Target, a bacterial RNA-binding S4 domain-containing protein: MSRLYNVDFLPQRHGDTEFIELLRAMIKLDQFLKLMGVAATGGQAKVMIQGGEVEVNGELETRRKRQLAEGDKVTVDGQTFEVNYDELNDD

Starting nanobody, numbered sequentially along the chain: QLQLVESGGGLVQAGGSMRLSCAASGTISDYNMGWHRQAPGKQRELVAVIGVDLKVYDDSVKGRFTISRDNTKNTVYLQMNSLKVEDTAVYYCAAQSRGAYEWEYWGQGTQVTVSS

Predicted complex (target, then binder):
């Protein structure tokens, strides 16, 4: 992990554990295209999304930072994928 | 250099179940792991991905296939239920470093044949 993270601005009223719990992020559409291997770079993902090559839940999506929620379906490159945020246990 | 070896493929009747395993030569906890498949005459397609806190499924297998991982054994699984003839393919395990944008390491593949 990089040492670029700065912790000296953490909220004093909330404590570090509350801050961490509030930061559970959903995957963004451009990050998703990289994960799928459809886009090799963030720039390529941007061009694809803004160029109208991607649908979310059957509708054109042009916002590259669109957060993908549980059960969202992304259609790209002729395939439709469903996103799930299951808690992953070490078996 | 991570090496991946798939096992568990074979012949199964439609409606049946099969579990594929992918054994890694090293620690997989920091990788996105995935199963891909390639049917004869078709392009390879992504079937399922398991990351740190997220799973992705091709819509045609959602509800029938389950990807899972055991980091203590450096192994990824694909449980395949309610198999269809259309699931016939060579199945490949693949690994992608976190933050990467390509599937970097690949296994040799295991054949799954679903007969009616």
């Amino acid at each position: 992990m990089s040492r670029l993270y700065n912790v000296d601005f953490l909220p004093q009223r909330h404590g570090d554990t509350e801050f961490i719990e509030l930061l559970r992020a959903m995957i963004k559409l451009d990050q998703f295209l990289k994960l799928m291997g459809v886009a090799a770079t963030g720039g390529q993902a941007k061009v694809m999304i803004q160029g109208g090559e991607v649908e979310v839940n059957g509708e054109l999506e042009t916002r590259r930072k669109r957060q993908l929620a549980e059960g969202d379906k992304v259609t790209v490159d002729g395939q439709t994928f469903e996103v799930n945020y299951d808690e992953l246990n070490d078996d | 250099q991570l090496q991946l070896v798939e096992s568990g493929g074979g012949l199964v009747q439609a409606g049946g179940s099969m579990r594929l395993s992918c054994a890694a030569s090293g620690t997989i906890s920091d990788y996105n792991m995935g199963w891909h498949r390639q049917a004869p005459g078709k392009q390879r397609e992504l079937v399922a991905v398991i990351g740190v806190d997220l799973k992705v499924y091709d819509d045609s297998v959602k509800g029938r296939f389950t990807i899972s991982r055991d980091n203590t054994k450096n192994t990824v699984y694909l449980q395949m239920n309610s198999l269809k003839v259309e699931d016939t393919a060579v199945y490949y395990c693949a690994a992608q470093s976190r933050g990467a944008y390509e599937w970097e390491y690949w296994g040799q593949g295991t054949q799954v044949t679903v007969s009616s």

All structures and effects on binding described here are computed predictions, not measurements.

## Round 1: K55S/Y57G/A100K/W103F

The K55S/Y57G/A100K/W103F variant is predicted to bind less tightly than its parent, the starting nanobody. In the parent, CDR2 residues K55 and Y57 form backbone hydrogen bonds with target N84 and E82, while A100 and W103 in CDR3 only graze the target's K34–M36 stretch. The variant has no reliable pose. Glycine may loosen the paired backbone, but its effect cannot be separated from the others.

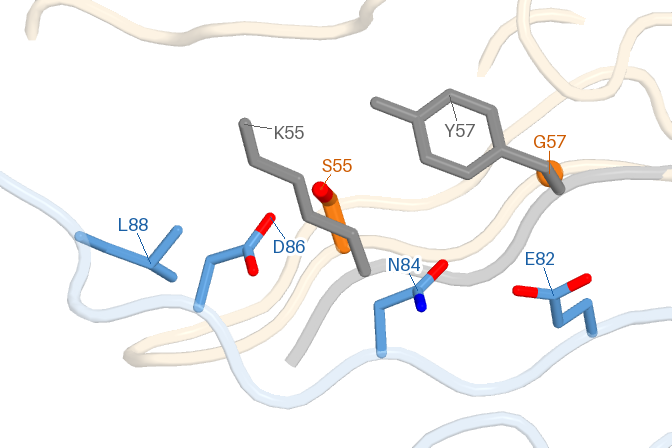
K55S/Y57G on the parent's pose near target E82, N84, D86 and L88, with old side chains gray, new ones orange and target residues blue. These views use one predicted model apiece and draw its polar contacts as dashes; some don't hold up in repeat predictions, and the text doesn't count them.

## Round 2: L54F/K55I/G99Y/A100D

Modelled binding of L54F/K55I/G99Y/A100D is far weaker than the parent's. Binder L54 and K55 originally rest against target Y85 and L88, and G99 and A100 brush target K34. The added bulk may fit poorly, but the variant cannot be placed with confidence, so the cause stays open.

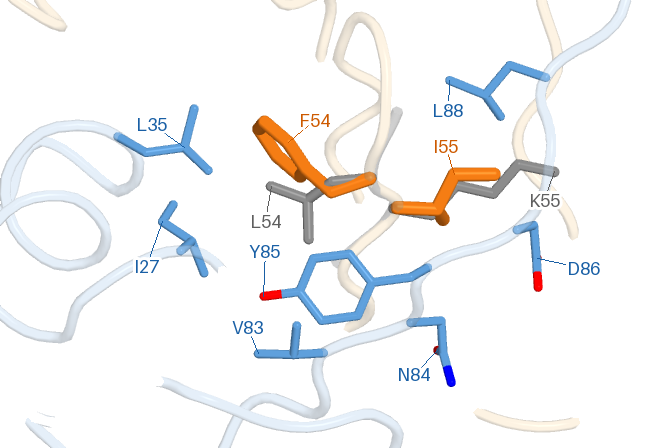
L54F/K55I on the parent's pose, near target I27, N84, Y85 and L88.

## Round 3: Y57W/D58T

With Y57W/D58T introduced, predicted affinity falls. In the parent's CDR2, Y57 pairs with the backbone of target E82, and D58 hydrogen-bonds to target Q79. Tryptophan enlarges a side chain where the contact runs through the backbone, and threonine removes a charge. Without a dependable pose, neither can be singled out.

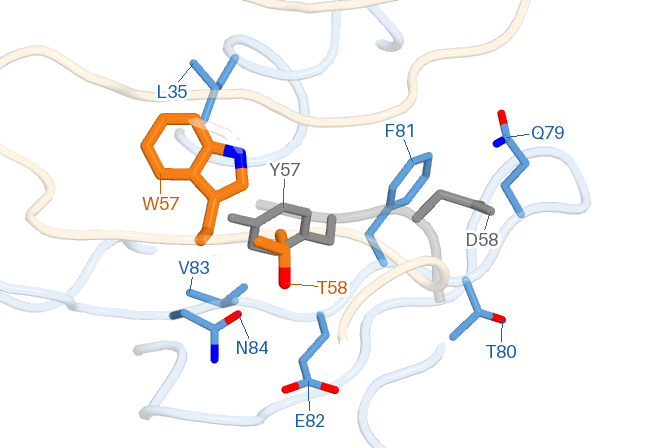
Y57W/D58T on the parent's pose, along target Q79 to N84.

## Round 4: V52P/D53G

The V52P/D53G variant is expected to bind more tightly than the parent. The old CDR2 residues contribute little direct contact: V52 skims target L88, and D53 skims target R24, Y85 and L88. P52 makes no lasting contact, but G53 gains a backbone hydrogen bond with target D86, and binder K55 moves from target L88 to D86.

Glycine allows backbone angles that other residues resist, so together with proline it may shape a turn that suits this target loop. The variant becomes the parent.

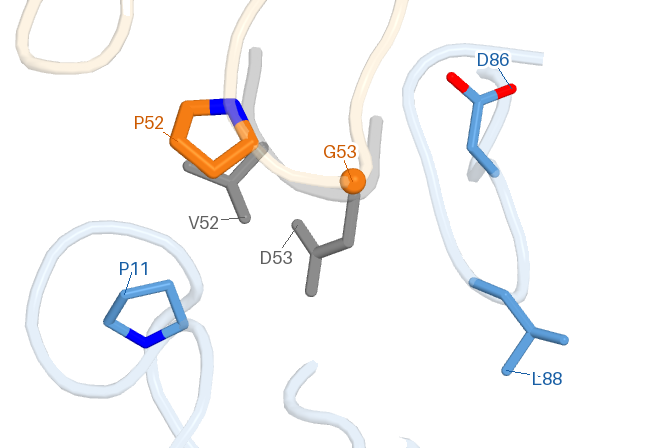
V52P/D53G with target P11, D86 and L88.

## Round 5: G53E/L54I

For G53E/L54I, computed binding is weaker than the parent's. Binder E53 loses the backbone bond to target D86 and only brushes Y85 and L88. Binder I54 keeps leucine's contacts with target I27 and Y85 and adds V83, while binder K55 reaches target E87. The extra packing apparently fails to make up for losing glycine, though the substitutions are not tested apart.

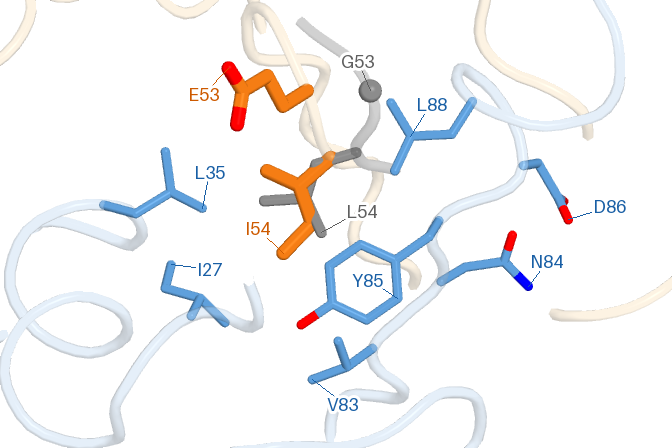
G53E/L54I with target I27, V83, Y85, D86 and L88.

## Round 6: N32D/Y101V

Introducing N32D/Y101V lowers predicted affinity. In the parent, N32 in CDR1 lies against target L35, and Y101 in CDR3 covers target K34 and A40. No trustworthy pose emerges for the variant. Aspartate would put a charge beside a leucine, and valine offers less surface than a ring; either could contribute.

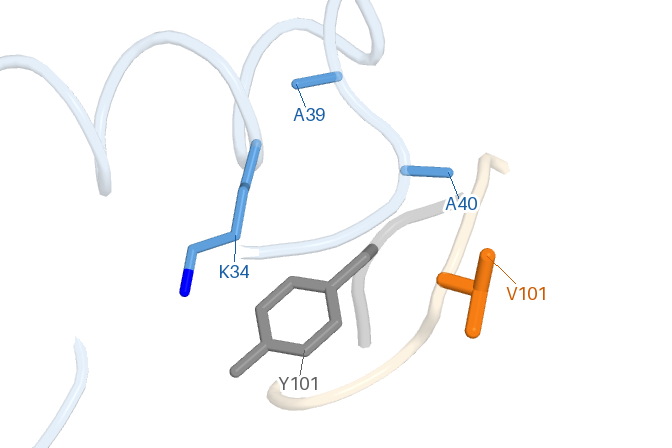
Y101V on the parent's pose, near target K34, A39 and A40.

## Round 7: K55I/Y101P

The K55I/Y101P variant is predicted to bind far less tightly than the parent. Binder K55 had paired with target N84 and leaned on D86, while binder Y101 lay over target K34 and A40. Proline removes the aromatic ring and constrains the CDR3 backbone, a plausible cost, although the variant's placement is too uncertain to confirm it.

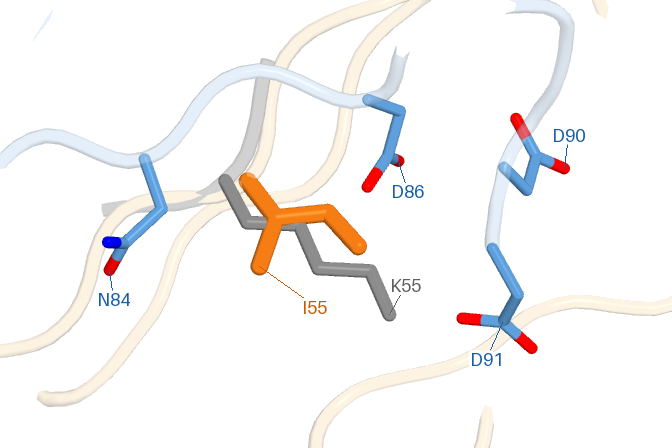
K55I on the parent's pose, near target N84, D86, D90 and D91.

## Round 8: N32H/Y57A/D58H/Y101F

Modelled binding of N32H/Y57A/D58H/Y101F is stronger than the parent's. Binder A57 keeps the backbone bond with target E82, so that pairing needs no large side chain. Binder H58 stays against target F81 without the bond to Q79, binder F101 keeps target K34 but leaves A40, and binder H32 only grazes target L35.

The nanobody shifts, letting its W103 pack against target L35 and hydrogen-bond to that residue's backbone. Meanwhile binder L46 and V56 leave target M36, and binder G53 loses its bond to target D86. The gain cannot be assigned to any one substitution, and all four are carried forward.

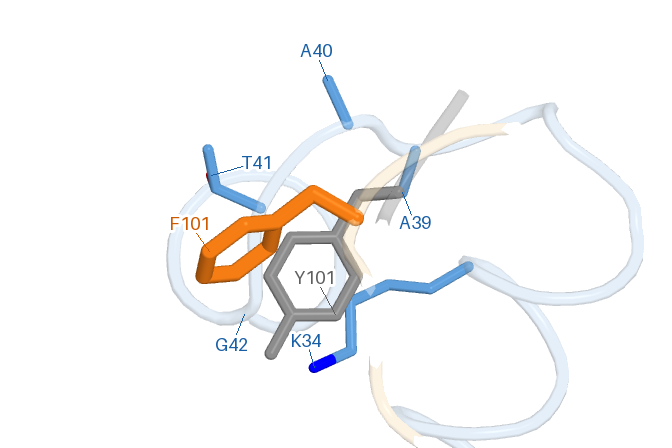
Y101F with target K34 and A39 to G42.

## Round 9: G53D/R98E

With G53D/R98E introduced, expected affinity falls sharply, and no reliable pose remains. The parent's G53 lightly touches target S2, L4 and N84 to D86, while R98 in CDR3 has no persistent partner. Aspartate may disturb the CDR2 turn, and both substitutions make the binder more negative against a site that is already rich in acidic residues.

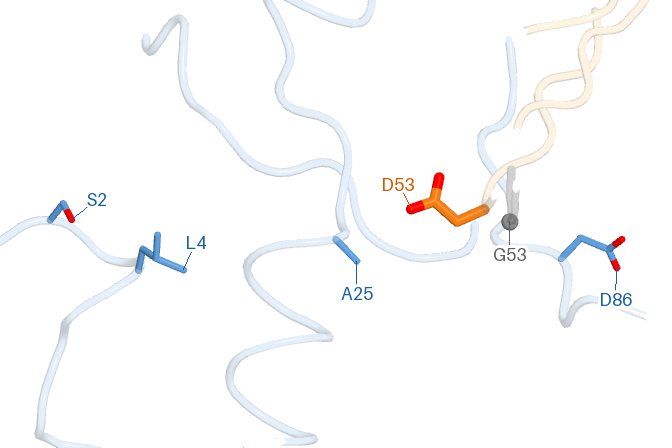
G53D with target S2, L4, A25 and D86.

## Round 10: A57Y/F101D

The A57Y/F101D variant is computed to bind far less tightly than the parent. Binder Y57 retains the backbone bond to target E82, and binder D101 replaces ring packing on target K34 with a salt bridge. The pose moves, restoring the contacts with target M36 and the bond to D86, but binder W103 no longer packs against target L35.

Since earlier parents carry Y57, loss of the ring at 101 is the likelier cause. An exposed salt bridge may be worth less than covering the lysine's hydrocarbon stem.

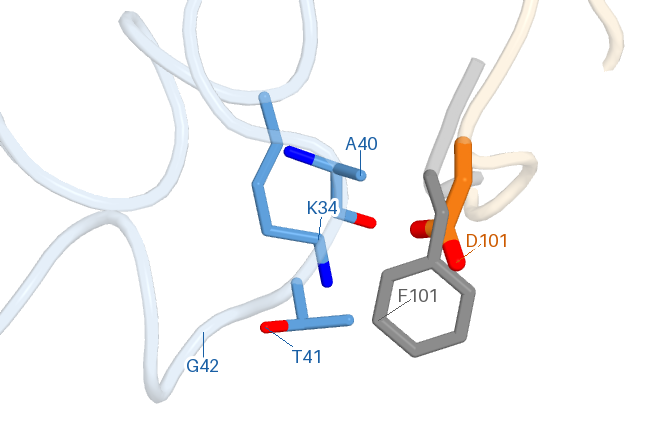
F101D with target K34, A40, T41 and G42.

## Round 11: V49K/G53V/K55Y/R98Q

For V49K/G53V/K55Y/R98Q, predicted binding is far weaker than the parent's. Binder V49 normally sits against target L35, where lysine would bring charge into a hydrophobic contact, and valine at 53 would restrict the CDR2 turn. The parent's K55 pairs with target N84 through its backbone, and its R98 makes no stable contact. The variant has no settled pose to distinguish these effects.

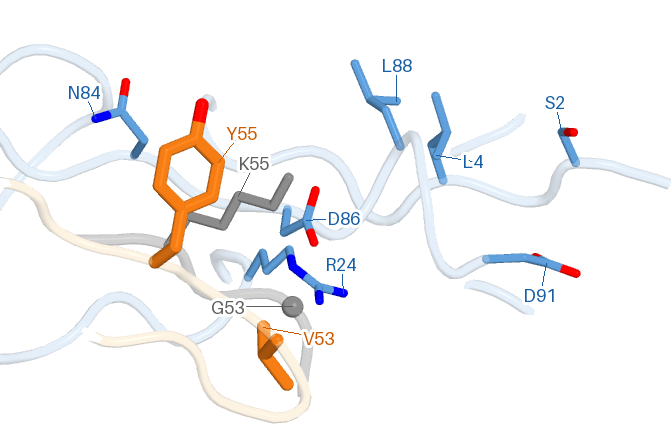
G53V/K55Y with target S2, L4, N84, D86 and L88.

## Round 12: H32Q/L54Y

Introducing H32Q/L54Y reduces modelled affinity. Binder Q32 packs against target L35, which histidine only grazed, and binder Y54 keeps target Y85 while adding I27 and L35. The nanobody also repositions, returning its L46 to target M36. These added contacts do not explain the decline.

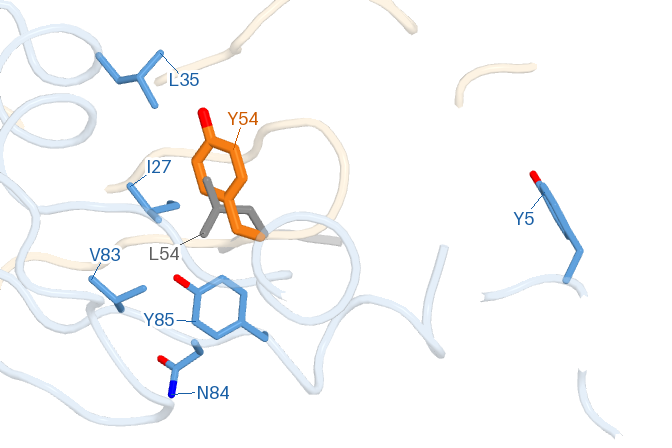
L54Y with target Y5, I27, L35 and Y85.

## Round 13: G53K/L54F

The G53K/L54F variant is expected to bind far less tightly than the parent. Binder G53 had been close to the target's N-terminus and N84–D86 stretch, with binder L54 against target Y85. Larger residues here may crowd or reshape the turn, but the new contacts cannot be modelled reliably.

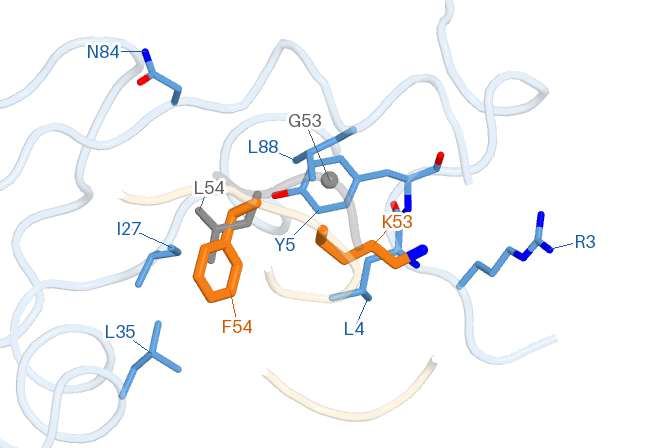
G53K/L54F with target R3, L4, Y5, I27 and L35.

## Round 14: G53P/W103M

Computed binding of G53P/W103M is much weaker than the parent's, and the pose is uncertain. Proline would stiffen the binder at position 53, where glycine makes only glancing contacts. Methionine lacks the ring NH with which binder W103 can bond to the backbone of target L35, and it offers a smaller packing surface. Either change could matter.

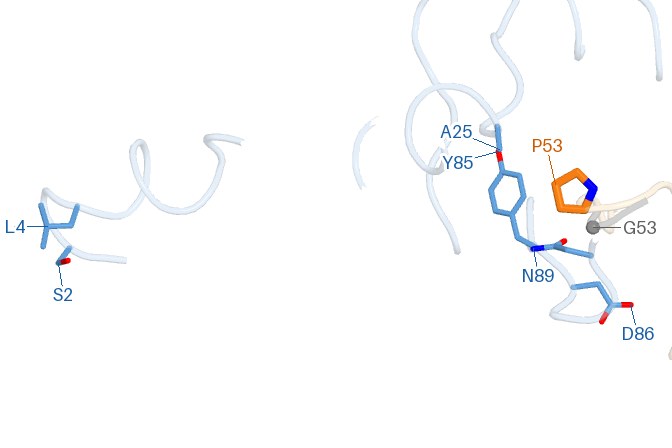
G53P with target S2, L4, A25, Y85 and D86.

## Round 15: K55Y/H58A

With K55Y/H58A introduced, predicted affinity holds about steady. Binder Y55 keeps the backbone bond to target N84 and now packs against it too, while binder A58 still meets target F81. The pose shifts, and framework residue K62 loses its packing on target E82. Both positions appear to tolerate these side chains, unless opposing effects cancel. The parent is retained.

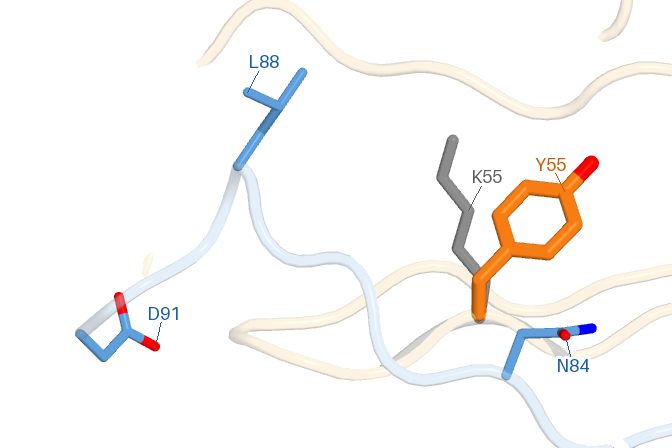
K55Y with target N84, L88 and D91.

## Round 16: K55I/F101V

The K55I/F101V variant is predicted to bind much less tightly than the parent. Binder I55 preserves the backbone bond to target N84 and adds packing on N84 and D86. Binder V101 touches target A40 instead of K34. Uncovering that lysine is a plausible cause, but every variant with K55I also fares much worse, so both remain suspect.

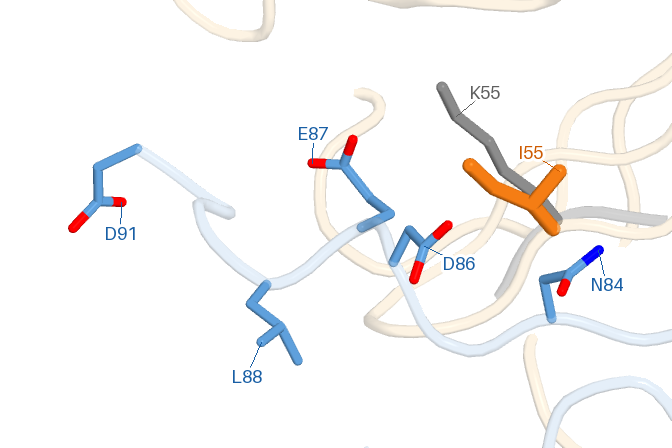
K55I with target N84, D86, E87 and L88.

## Round 17: G51A/F101Y

For G51A/F101Y, modelled binding is stronger than the parent's. Position 51 in CDR2 has no steady target partner before or after, and binder Y101 covers target K34 as phenylalanine did. Elsewhere, binder L46 regains target M36, binder L54 reaches target I27, and binder K62 hydrogen-bonds to target N84, while binder W103 lets go of target L35.

Alanine may steady CDR2 from within, or the tyrosine hydroxyl may alter how CDR3 sits. Both substitutions are carried forward.

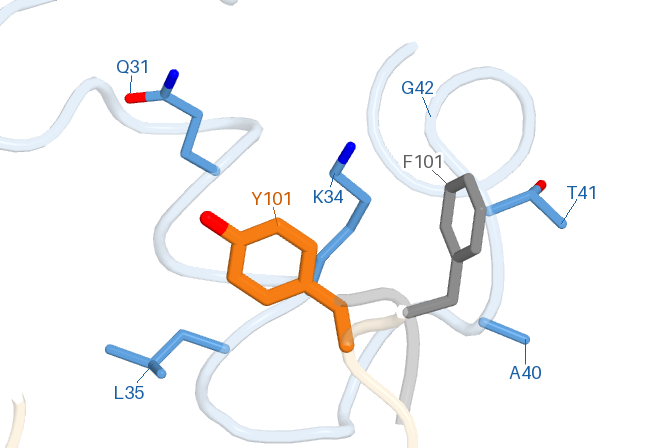
F101Y with target Q31, K34, L35 and A40.

## Round 18: A51K/Y101M

With A51K/Y101M introduced, computed affinity drops steeply. The variant cannot be positioned with confidence. Lysine may be too large for binder position 51, where alanine makes no regular target contact, and methionine lacks the flat face that binder Y101 presents to target K34.

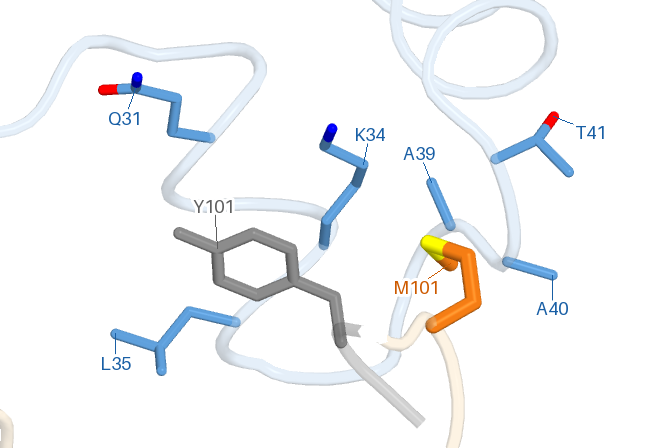
Y101M on the parent's pose, near target Q31, K34, L35 and A40.

## Final design

The best design is the round 17 variant: QLQLVESGGGLVQAGGSMRLSCAASGTISDYHMGWHRQAPGKQRELVAVIAPGLKVAHDSVKGRFTISRDNTKNTVYLQMNSLKVEDTAVYYCAAQSRGAYEWEYWGQGTQVTVSS

It differs from the start by N32H/G51A/V52P/D53G/Y57A/D58H and is predicted to bind far more tightly, with moderate confidence in the modelled interface.

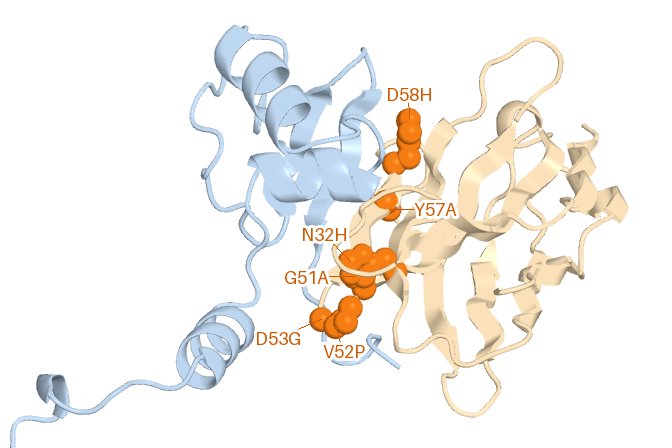
The whole final complex, with the target pale blue, the binder pale orange and side chains that differ from the start as orange spheres.

## What this target wants from a binder

The predictions favor a binder that pairs its backbone with the target's T80–N84 strand, through binder positions 55, 57 and 59. Alanine suffices at 57, and lysine or tyrosine can serve at 55. The binder's framework adds salt bridges, from D59 to target K73 and from K62 to target E82. Binder H58 meets target Q79 and F81, though alanine appears tolerable there.

Beside the strand, the favored design uses aliphatic side chains against a hydrophobic surface. Binder L46 and V56 cover target M36 and F81, with V56 also reaching target F32. Binder V49, joined by H32, meets target L35, and binder L54 meets target I27 and Y85. Positions 46, 56, 59 and 62 are never varied, so their roles rest on the modelled contacts alone.

The most consistent predicted preferences are glycine at binder 53, here following A51 and P52, and tyrosine or phenylalanine at binder 101 against target K34. The predictions disfavor replacing that glycine or ring, even for a salt bridge, along with lysine at 49 or 51, aromatics or isoleucine at 54, and isoleucine at 55. Each of these preferences is inferred from combined substitutions, and added contacts alone do not ensure stronger predicted binding.